# Nanobody design against a halobacterial DUF211 protein

Target, a DUF211 domain-containing protein from Halobacteria: MAPIRRLVLDVLKPHSPSTVEFAREVAASTGVAGVNTTLLETDREVQNLRIIAEGEDIDVDEVERRIGDLGGTVHSIDEVVAGERLVEYRDQPQDWSPS

Starting nanobody (VHH): QVQLVESGGGLVQAGGSLRLSCAASGRTSSIKGNAWFRQAPGKEREFVAAVNWDGSTNYADSVKGRFTISRDNAKNTVFLQMNSLKPEDTAVYYCAAMKAPLLGRRPRWYHYWGQGTQVTVSS

Structure prediction before any mutation:
Amino acid sequence: MAPIRRLVLDVLKPHSPSTVEFAREVAASTGVAGVNTTLLETDREVQNLRIIAEGEDIDVDEVERRIGDLGGTVHSIDEVVAGERLVEYRDQPQDWSPS
Amino acid sequence: QVQLVESGGGLVQAGGSLRLSCAASGRTSSIKGNAWFRQAPGKEREFVAAVNWDGSTNYADSVKGRFTISRDNAKNTVFLQMNSLKPEDTAVYYCAAMKAPLLGRRPRWYHYWGQGTQVTVSS
């Protein structure tokens, strides 16, 4: 079974606990080597985070469980990279140069 | 997996009242938050009111005191009671639902949407 190497999550959370706590908790998950957590948007009741986790064999269920334990909800899984080779997403066609 | 159907829109004179309903069907147990949004011609879709599964609510400042959102969990139906209507309330009203138990104001946080019901308030 191919390992999960990168996981990009769109997460909705209440204002507490903090973005820092979410980052630390996800980083503690089995198979996660590093985490970037970015606050995308907030309103009076909701914070929207992008959580990027990278590792050699991420335990996705544990990541989602830890987010849920903090009161977060995974709104969507926006990117998954699986396998031994990292395949990058190309998000702008102007980077395409066939020459 | 979740379908939302609005009803109750129509034409009403300023100062009047309307009650909108939003019936949910399908996997409704996944719904933890409900909201109403509205969109007038040429404007962006705007938040009107939200209700959490625990009964807590949040309202846009422009409708506070005039509109009441409520939810009948037994019927999987969300209501918007609109009193003291003004011409500026004229819009297509959309019900929306999301899995998060939050009172979010952003349309993009809502997974499920109805097709909308027209409310027209004449002066």
């Amino acid at each position: 079974m191919a390992p999960i190497r990168r996981l990009v999550l769109d997460v909705l959370k209440p204002h507490s606990p903090s973005t820092v706590e979410f980052a630390r908790e996800v980083a503690a998950s089995t198979g996660v080597a590093g985490v970037n957590t970015t606050l995308l948007e907030t309103d009076r009741e909701v914070q929207n985070l992008r959580i990027i986790a990278e590792g050699e064999d991420i335990d996705v269920d544990e990541v989602e469980r830890r987010i849920g334990d903090l009161g977060g909800t995974v709104h969507s899984i926006d990117e998954v990279v699986a396998g031994e080779r990292l395949v990058e997403y190309r998000d702008q066609p102007q980077d395409w140069s066939p020459s | 997996q979740v379908q939302l159907v609005e009803s109750g829109g129509g034409l009403v004179q300023a100062g009047g009242s309307l009650r909108l309903s939003c019936a949910a069907s399908g996997r409704t147990s996944s719904i933890k938050g409900n909201a109403w949004f509205r969109q007038a011609p040429g404007k962006e879709r705007e938040f009107v009111a939200a209700v959490n599964w625990d009964g807590s609510t949040n309202y846009a400042d422009s409708v506070k005191g005039r509109f009441t959102i409520s939810r009948d969990n037994a019927k999987n139906t969300v209501f918007l009671q609109m009193n003291s209507l003004k011409p500026e309330d004229t819009a297509v009203y959309y019900c929306a639902a999301m899995k998060a138990p939050l009172l979010g104001r952003r349309p993009r946080w809502y997974h499920y949407w109805g097709q909308g019901t027209q409310v027209t308030v004449s002066s």

The target site comprised strand residues D10, L12, K13, E41, T42, D43, V46, N48, T73, V74 and H75, and loop residues P14, R44 and E45. The nanobody met this mixed acidic and nonpolar surface mainly through CDR3, while its framework D61 formed a salt bridge with target R44. Numbering is sequential along each chain and follows no antibody scheme.

All structures and binding effects here are model predictions, not experimental findings. Each design was compared with the parent sequence, the best up to that point, and its mutations were dropped unless stated otherwise. All mutations were in the nanobody, in CDR3 except where noted.

## 1. R105F/R108I

R105F/R108I appeared to impair predicted binding severely. Nanobody R108 had formed a salt bridge with target D10 and a hydrogen bond to N48, both beyond isoleucine's chemistry. Nanobody R105 had lain against target D43. The variant could not be placed reliably, so its own contacts were unknown.

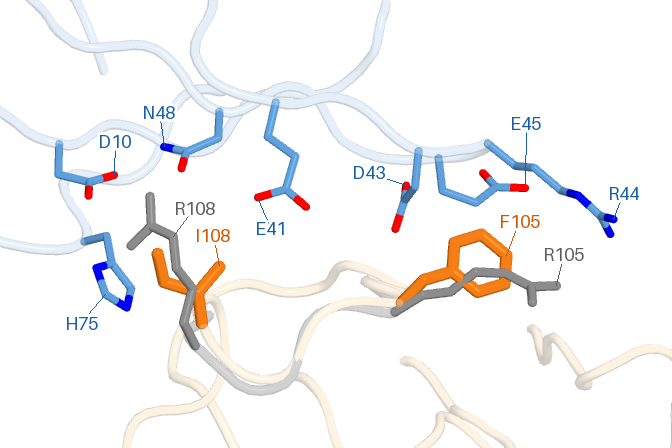
R105F/R108I overlaid on the parent pose near target D10, D43 and N48, with old side chains gray, new ones orange and target residues blue. These views use one predicted model apiece and draw its polar contacts as dashes; only those that persist from model to model count as bonds in the text.

## 2. M98V/A100K

Our calculations indicated that M98V/A100K strongly disfavored complex formation. Nanobody M98 had only grazed target L12, while A100 sat against target L12 and T73. No dependable pose emerged, but a long, charged lysine may have fitted poorly in alanine's place.

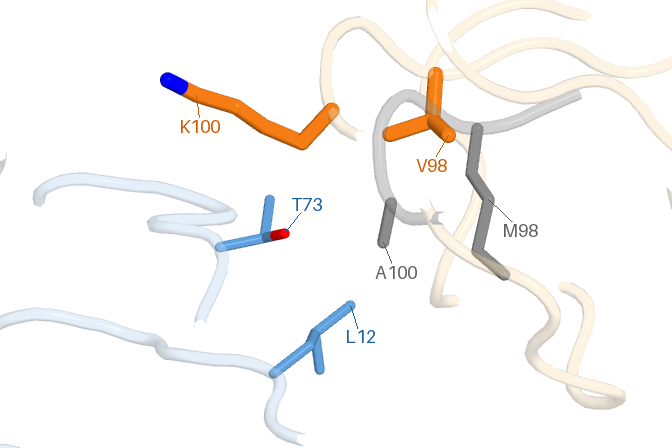
M98V/A100K beside target L12 and T73.

## 3. L102V/G104P

Relative to the parent sequence, L102V/G104P made the predicted interaction weaker and left the pose uncertain. Nanobody L102 had nestled against target L12, K13, P14 and V46, which the shorter valine may have covered less well. Proline also restricted the backbone where G104 had skimmed target D43 and V46.

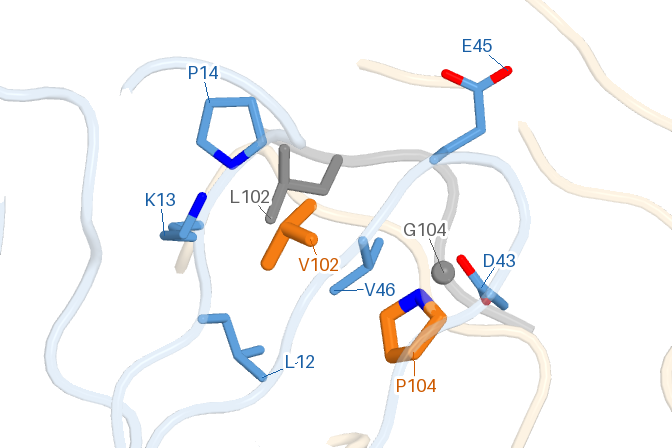
L102V/G104P overlaid on the parent pose near target L12, P14, D43 and V46.

## 4. G104W/R106N

With G104W/R106N, the modelled nanobody bound much more loosely and found no convincing orientation. Neutral asparagine could not replace the salt bridge from nanobody R106 to target E41. Tryptophan may also have crowded target D43 and V46.

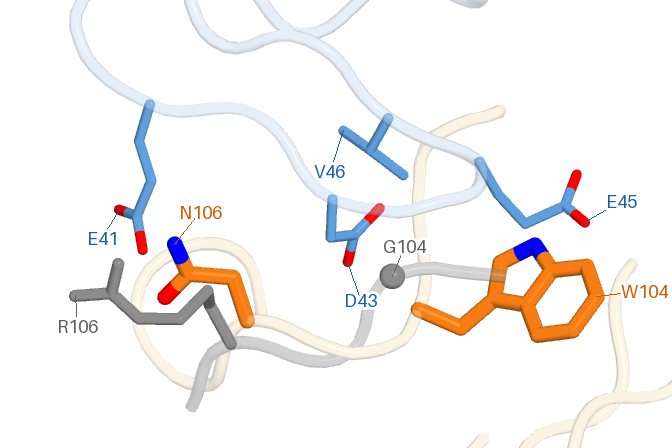
G104W/R106N overlaid on the parent pose near target E41, D43 and V46.

## 5. L102W/W109N

With L102W/W109N applied, predicted binding was greatly reduced. Nanobody W109 had spread across target L12, E41, D43, V46 and N48, an area asparagine could hardly cover. Tryptophan at 102 may have been too large for the neighboring patch, though the pose was too uncertain to tell.

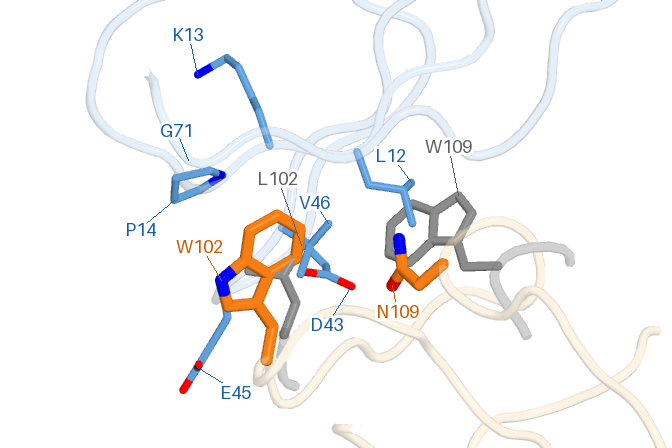
L102W/W109N near target L12, P14, D43 and V46.

## 6. R105L/R108I

Once R105L/R108I was introduced, the computed interaction weakened, without a trustworthy pose. As in design 1, the charge facing target D10 was removed. The smaller setback suggested that leucine was less disruptive than phenylalanine at nanobody position 105, at least alongside R108I.

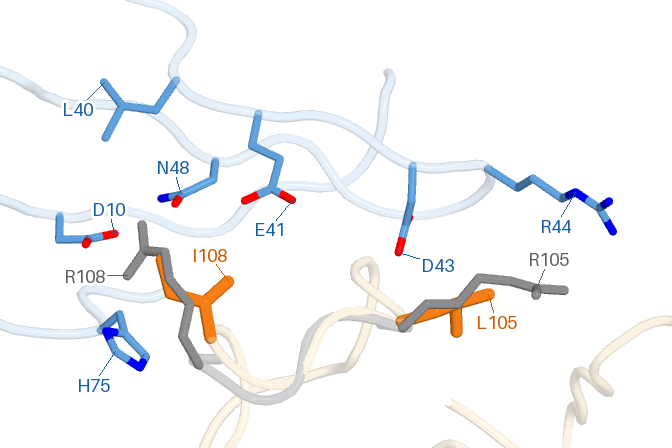
R105L/R108I overlaid on the parent pose near target D10, D43 and N48.

## 7. P101H/R106Y

P101H/R106Y appeared to impair modelled binding markedly, leaving the complex ill defined. Nanobody P101 had only brushed target T73, whereas R106 had paired with target E41. Tyrosine offered bulk without positive charge, making the missing salt bridge a plausible cause.

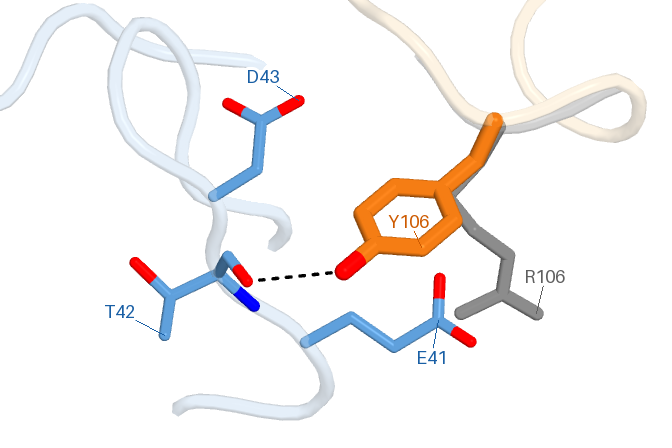
R106Y near target E41, T42 and D43.

## 8. R105H/R106N

Our calculations indicated that R105H/R106N disfavored complex formation, and no pose was well supported. Both arginines facing the acidic stretch at target E41 and D43 became largely neutral residues. R106N recurred from design 4, consistent with a need for charge there, but was never tested alone.

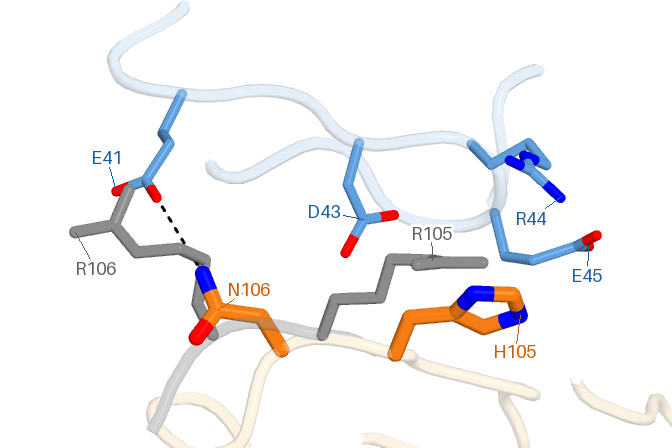
R105H/R106N near target E41, D43 and R44.

## 9. P101V/L102G

Relative to the parent sequence, P101V/L102G made the predicted interaction far weaker. Glycine left no side chain to cover target L12, P14 and V46. Together with the loss of proline, it may also have loosened the loop, which had no reliable placement.

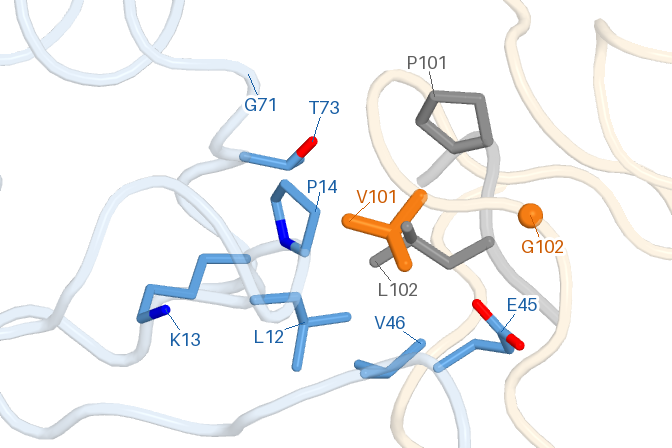
P101V/L102G near target L12, P14, V46 and T73.

## 10. L102N/R108K

The L102N/R108K nanobody was predicted to bind much more loosely, in no clear orientation. Asparagine put a polar amide where leucine had met largely nonpolar target surface. Lysine kept the charge but lacked arginine's broad guanidinium group, perhaps needed to engage target D10 and N48 together.

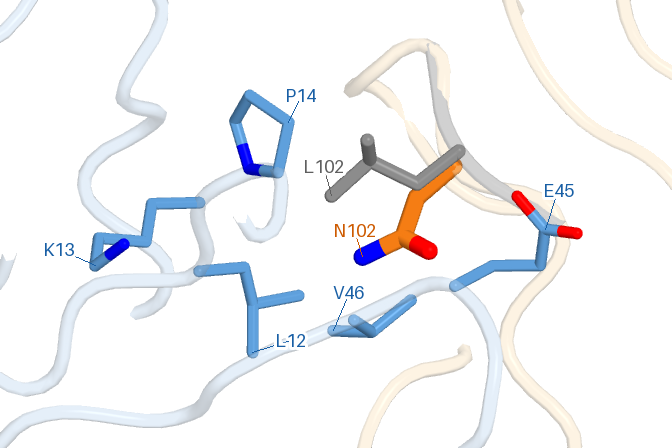
L102N overlaid on the parent pose near target L12, K13, P14 and V46.

## 11. L102N/G104T

With L102N/G104T applied, expected binding fell sharply and the pose was again unresolved. Keeping nanobody R108 therefore did not rescue a design carrying L102N. However, threonine added a branched side chain close to target D43 and V46, so either mutation could have been responsible.

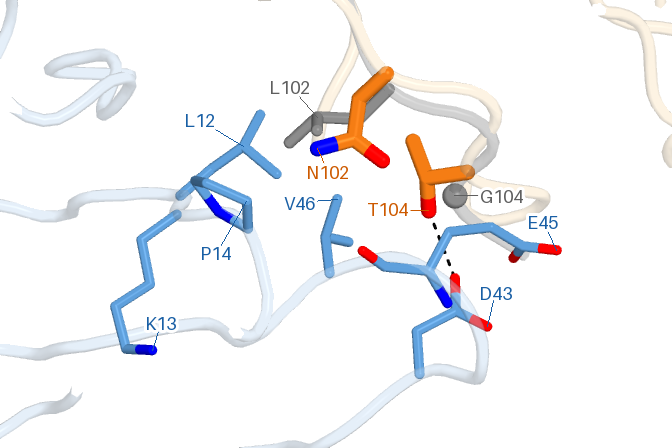
L102N/G104T near target L12, P14, D43 and V46.

## 12. A100Y/R108K

Once A100Y/R108K was introduced, the modelled interaction weakened greatly. Tyrosine may have overfilled the space against target L12 and T73, while lysine may have disturbed the bonds to target D10 and N48. No credible pose was available to check either idea.

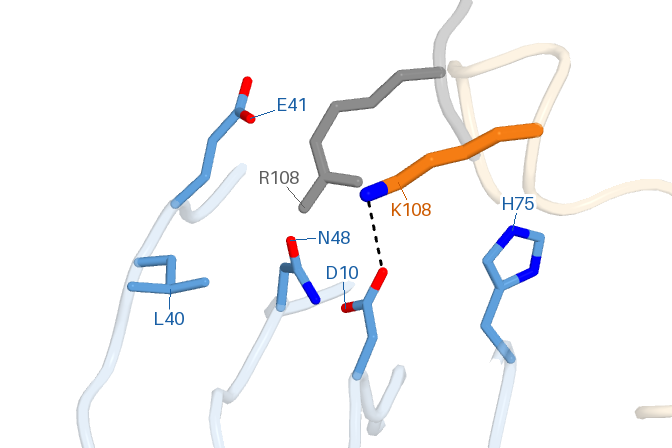
R108K near target D10, E41, N48 and H75.

## 13. P101N/H111D

P101N/H111D appeared to improve predicted binding, and this design became the parent sequence. Nanobody N101 grazed target T73 as proline had, and D111 touched target H75 more lightly than histidine had. Elsewhere, nanobody R106 gained a hydrogen bond to the backbone of target T42. A small adjustment of the loop may thus have mattered more than either new side chain.

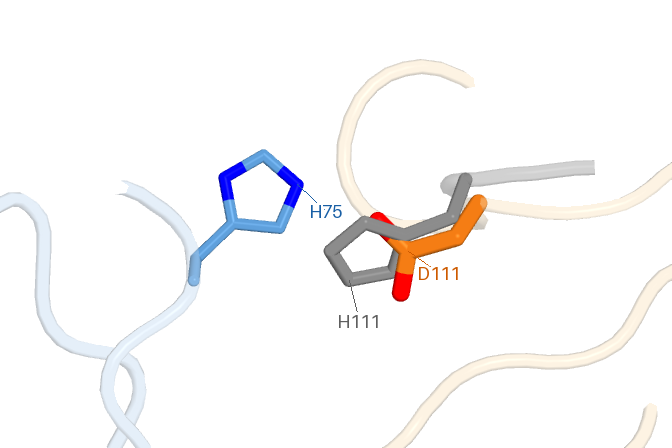
H111D beside target H75.

## 14. L102F/D111E

Our calculations indicated that L102F/D111E strongly disfavored complex formation, with no secure pose. Phenylalanine kept nanobody position 102 hydrophobic, but its flat ring may have fitted target L12, P14 and V46 poorly. Glutamate also lengthened the acidic side chain next to target H75.

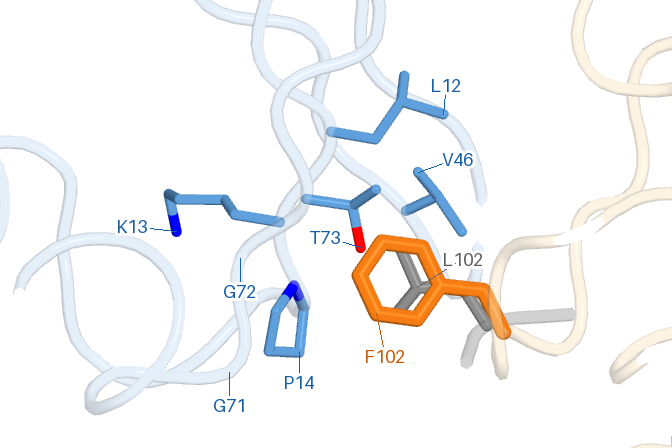
L102F near target L12, K13, P14 and V46.

## 15. N101D/L103I

Relative to the parent sequence, N101D/L103I made the computed interaction much weaker. Nanobody I103 still rested on target E45, but D101 lost the light touch on target T73, and nanobody R105 stopped packing against target D43. These modest changes did not explain so large a drop, although extra negative charge near an acidic target may have contributed.

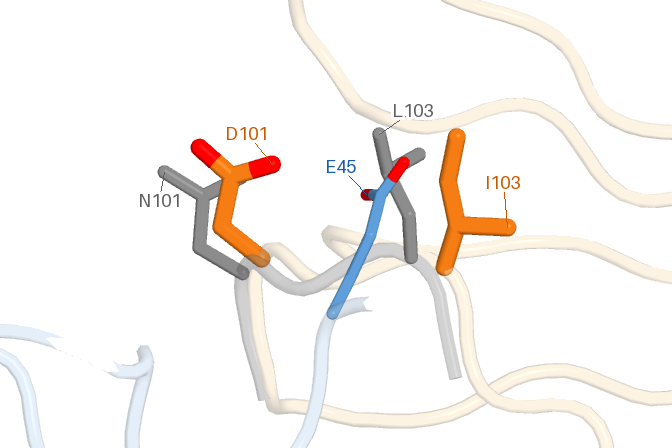
N101D/L103I with target E45.

## 16. S30I/R105A

The S30I/R105A nanobody was predicted to bind more tightly and became the parent sequence. Position 30, in CDR1, made no lasting target contact before or after. Nanobody A105 gave up arginine's packing on target D43 but kept the backbone hydrogen bond to it, and no longer held a positive charge near target R44. Nanobody N58 in CDR2 also came to rest on target E45. Relief of charge repulsion was plausible, though S30I could have contributed.

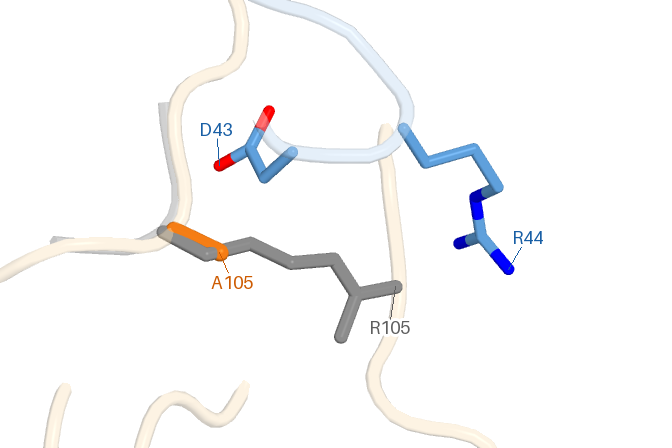
R105A beside target D43 and R44.

## 17. G104L/W109L

With G104L/W109L applied, predicted binding was heavily reduced and the nanobody's placement became unreliable. Leucine was hydrophobic but probably too small to match tryptophan's coverage of target L12, E41, D43, V46 and N48. The other leucine added bulk where glycine had passed close to target D43 and V46.

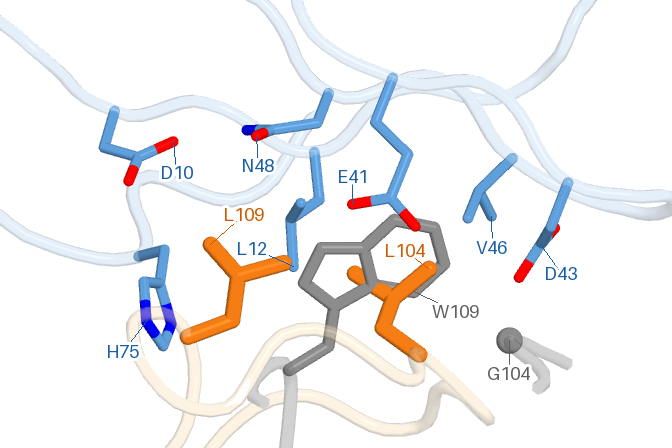
G104L/W109L near target L12, D43, V46 and N48.

## 18. L103V/P107A

Once L103V/P107A was introduced, the modelled interaction strengthened, and both mutations were kept. Nanobody V103 still packed against target E45, and position 107 remained without a stable target contact. Elsewhere, nanobody A100 settled against target L12, and W109 gained a hydrogen bond to target N48. Removing proline or trimming leucine may have let the loop seat better.

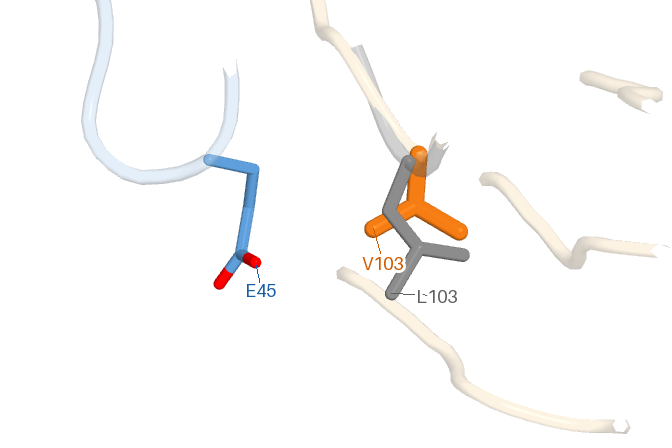
L103V beside target E45.

## Resulting sequence

Design 18 was the best overall: QVQLVESGGGLVQAGGSLRLSCAASGRTSIIKGNAWFRQAPGKEREFVAAVNWDGSTNYADSVKGRFTISRDNAKNTVFLQMNSLKPEDTAVYYCAAMKANLVGARARWYDYWGQGTQVTVSS

It carried S30I/P101N/L103V/R105A/P107A/H111D and was predicted to bind far better than the starting nanobody, with moderate confidence in the interface.

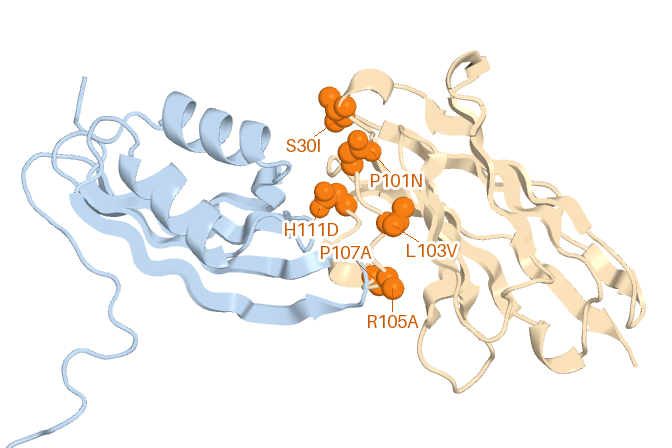
The final complex, with the target pale blue, the nanobody pale orange and side chains differing from the start as orange spheres.

## What the predictions favor

The predictions favored nonpolar cover for target L12, P14 and V46, supplied by nanobody L102 and W109, with small residues at A100 and G104. Beside this core, they favored arginines at 106 and 108. In the final model, nanobody R106 bound target E41 and the T42 backbone, while R108 bound target D10, E41 and N48.

At the edges, nanobody V103 and N58 rested on target E45, D111 hydrogen-bonded to target H75, and D61 paired with target R44. Position 105 appeared to need only its backbone bond to target D43, so alanine sufficed.

The models argued against replacing nanobody L102, W109, R106 or R108, or enlarging A100 or G104, since every design that did so fared worse. Positive charge near target R44 may also be worth avoiding, although nanobody K64 lay close to it in the final model. Because mutations always came in pairs, these preferences for individual positions remain inferences.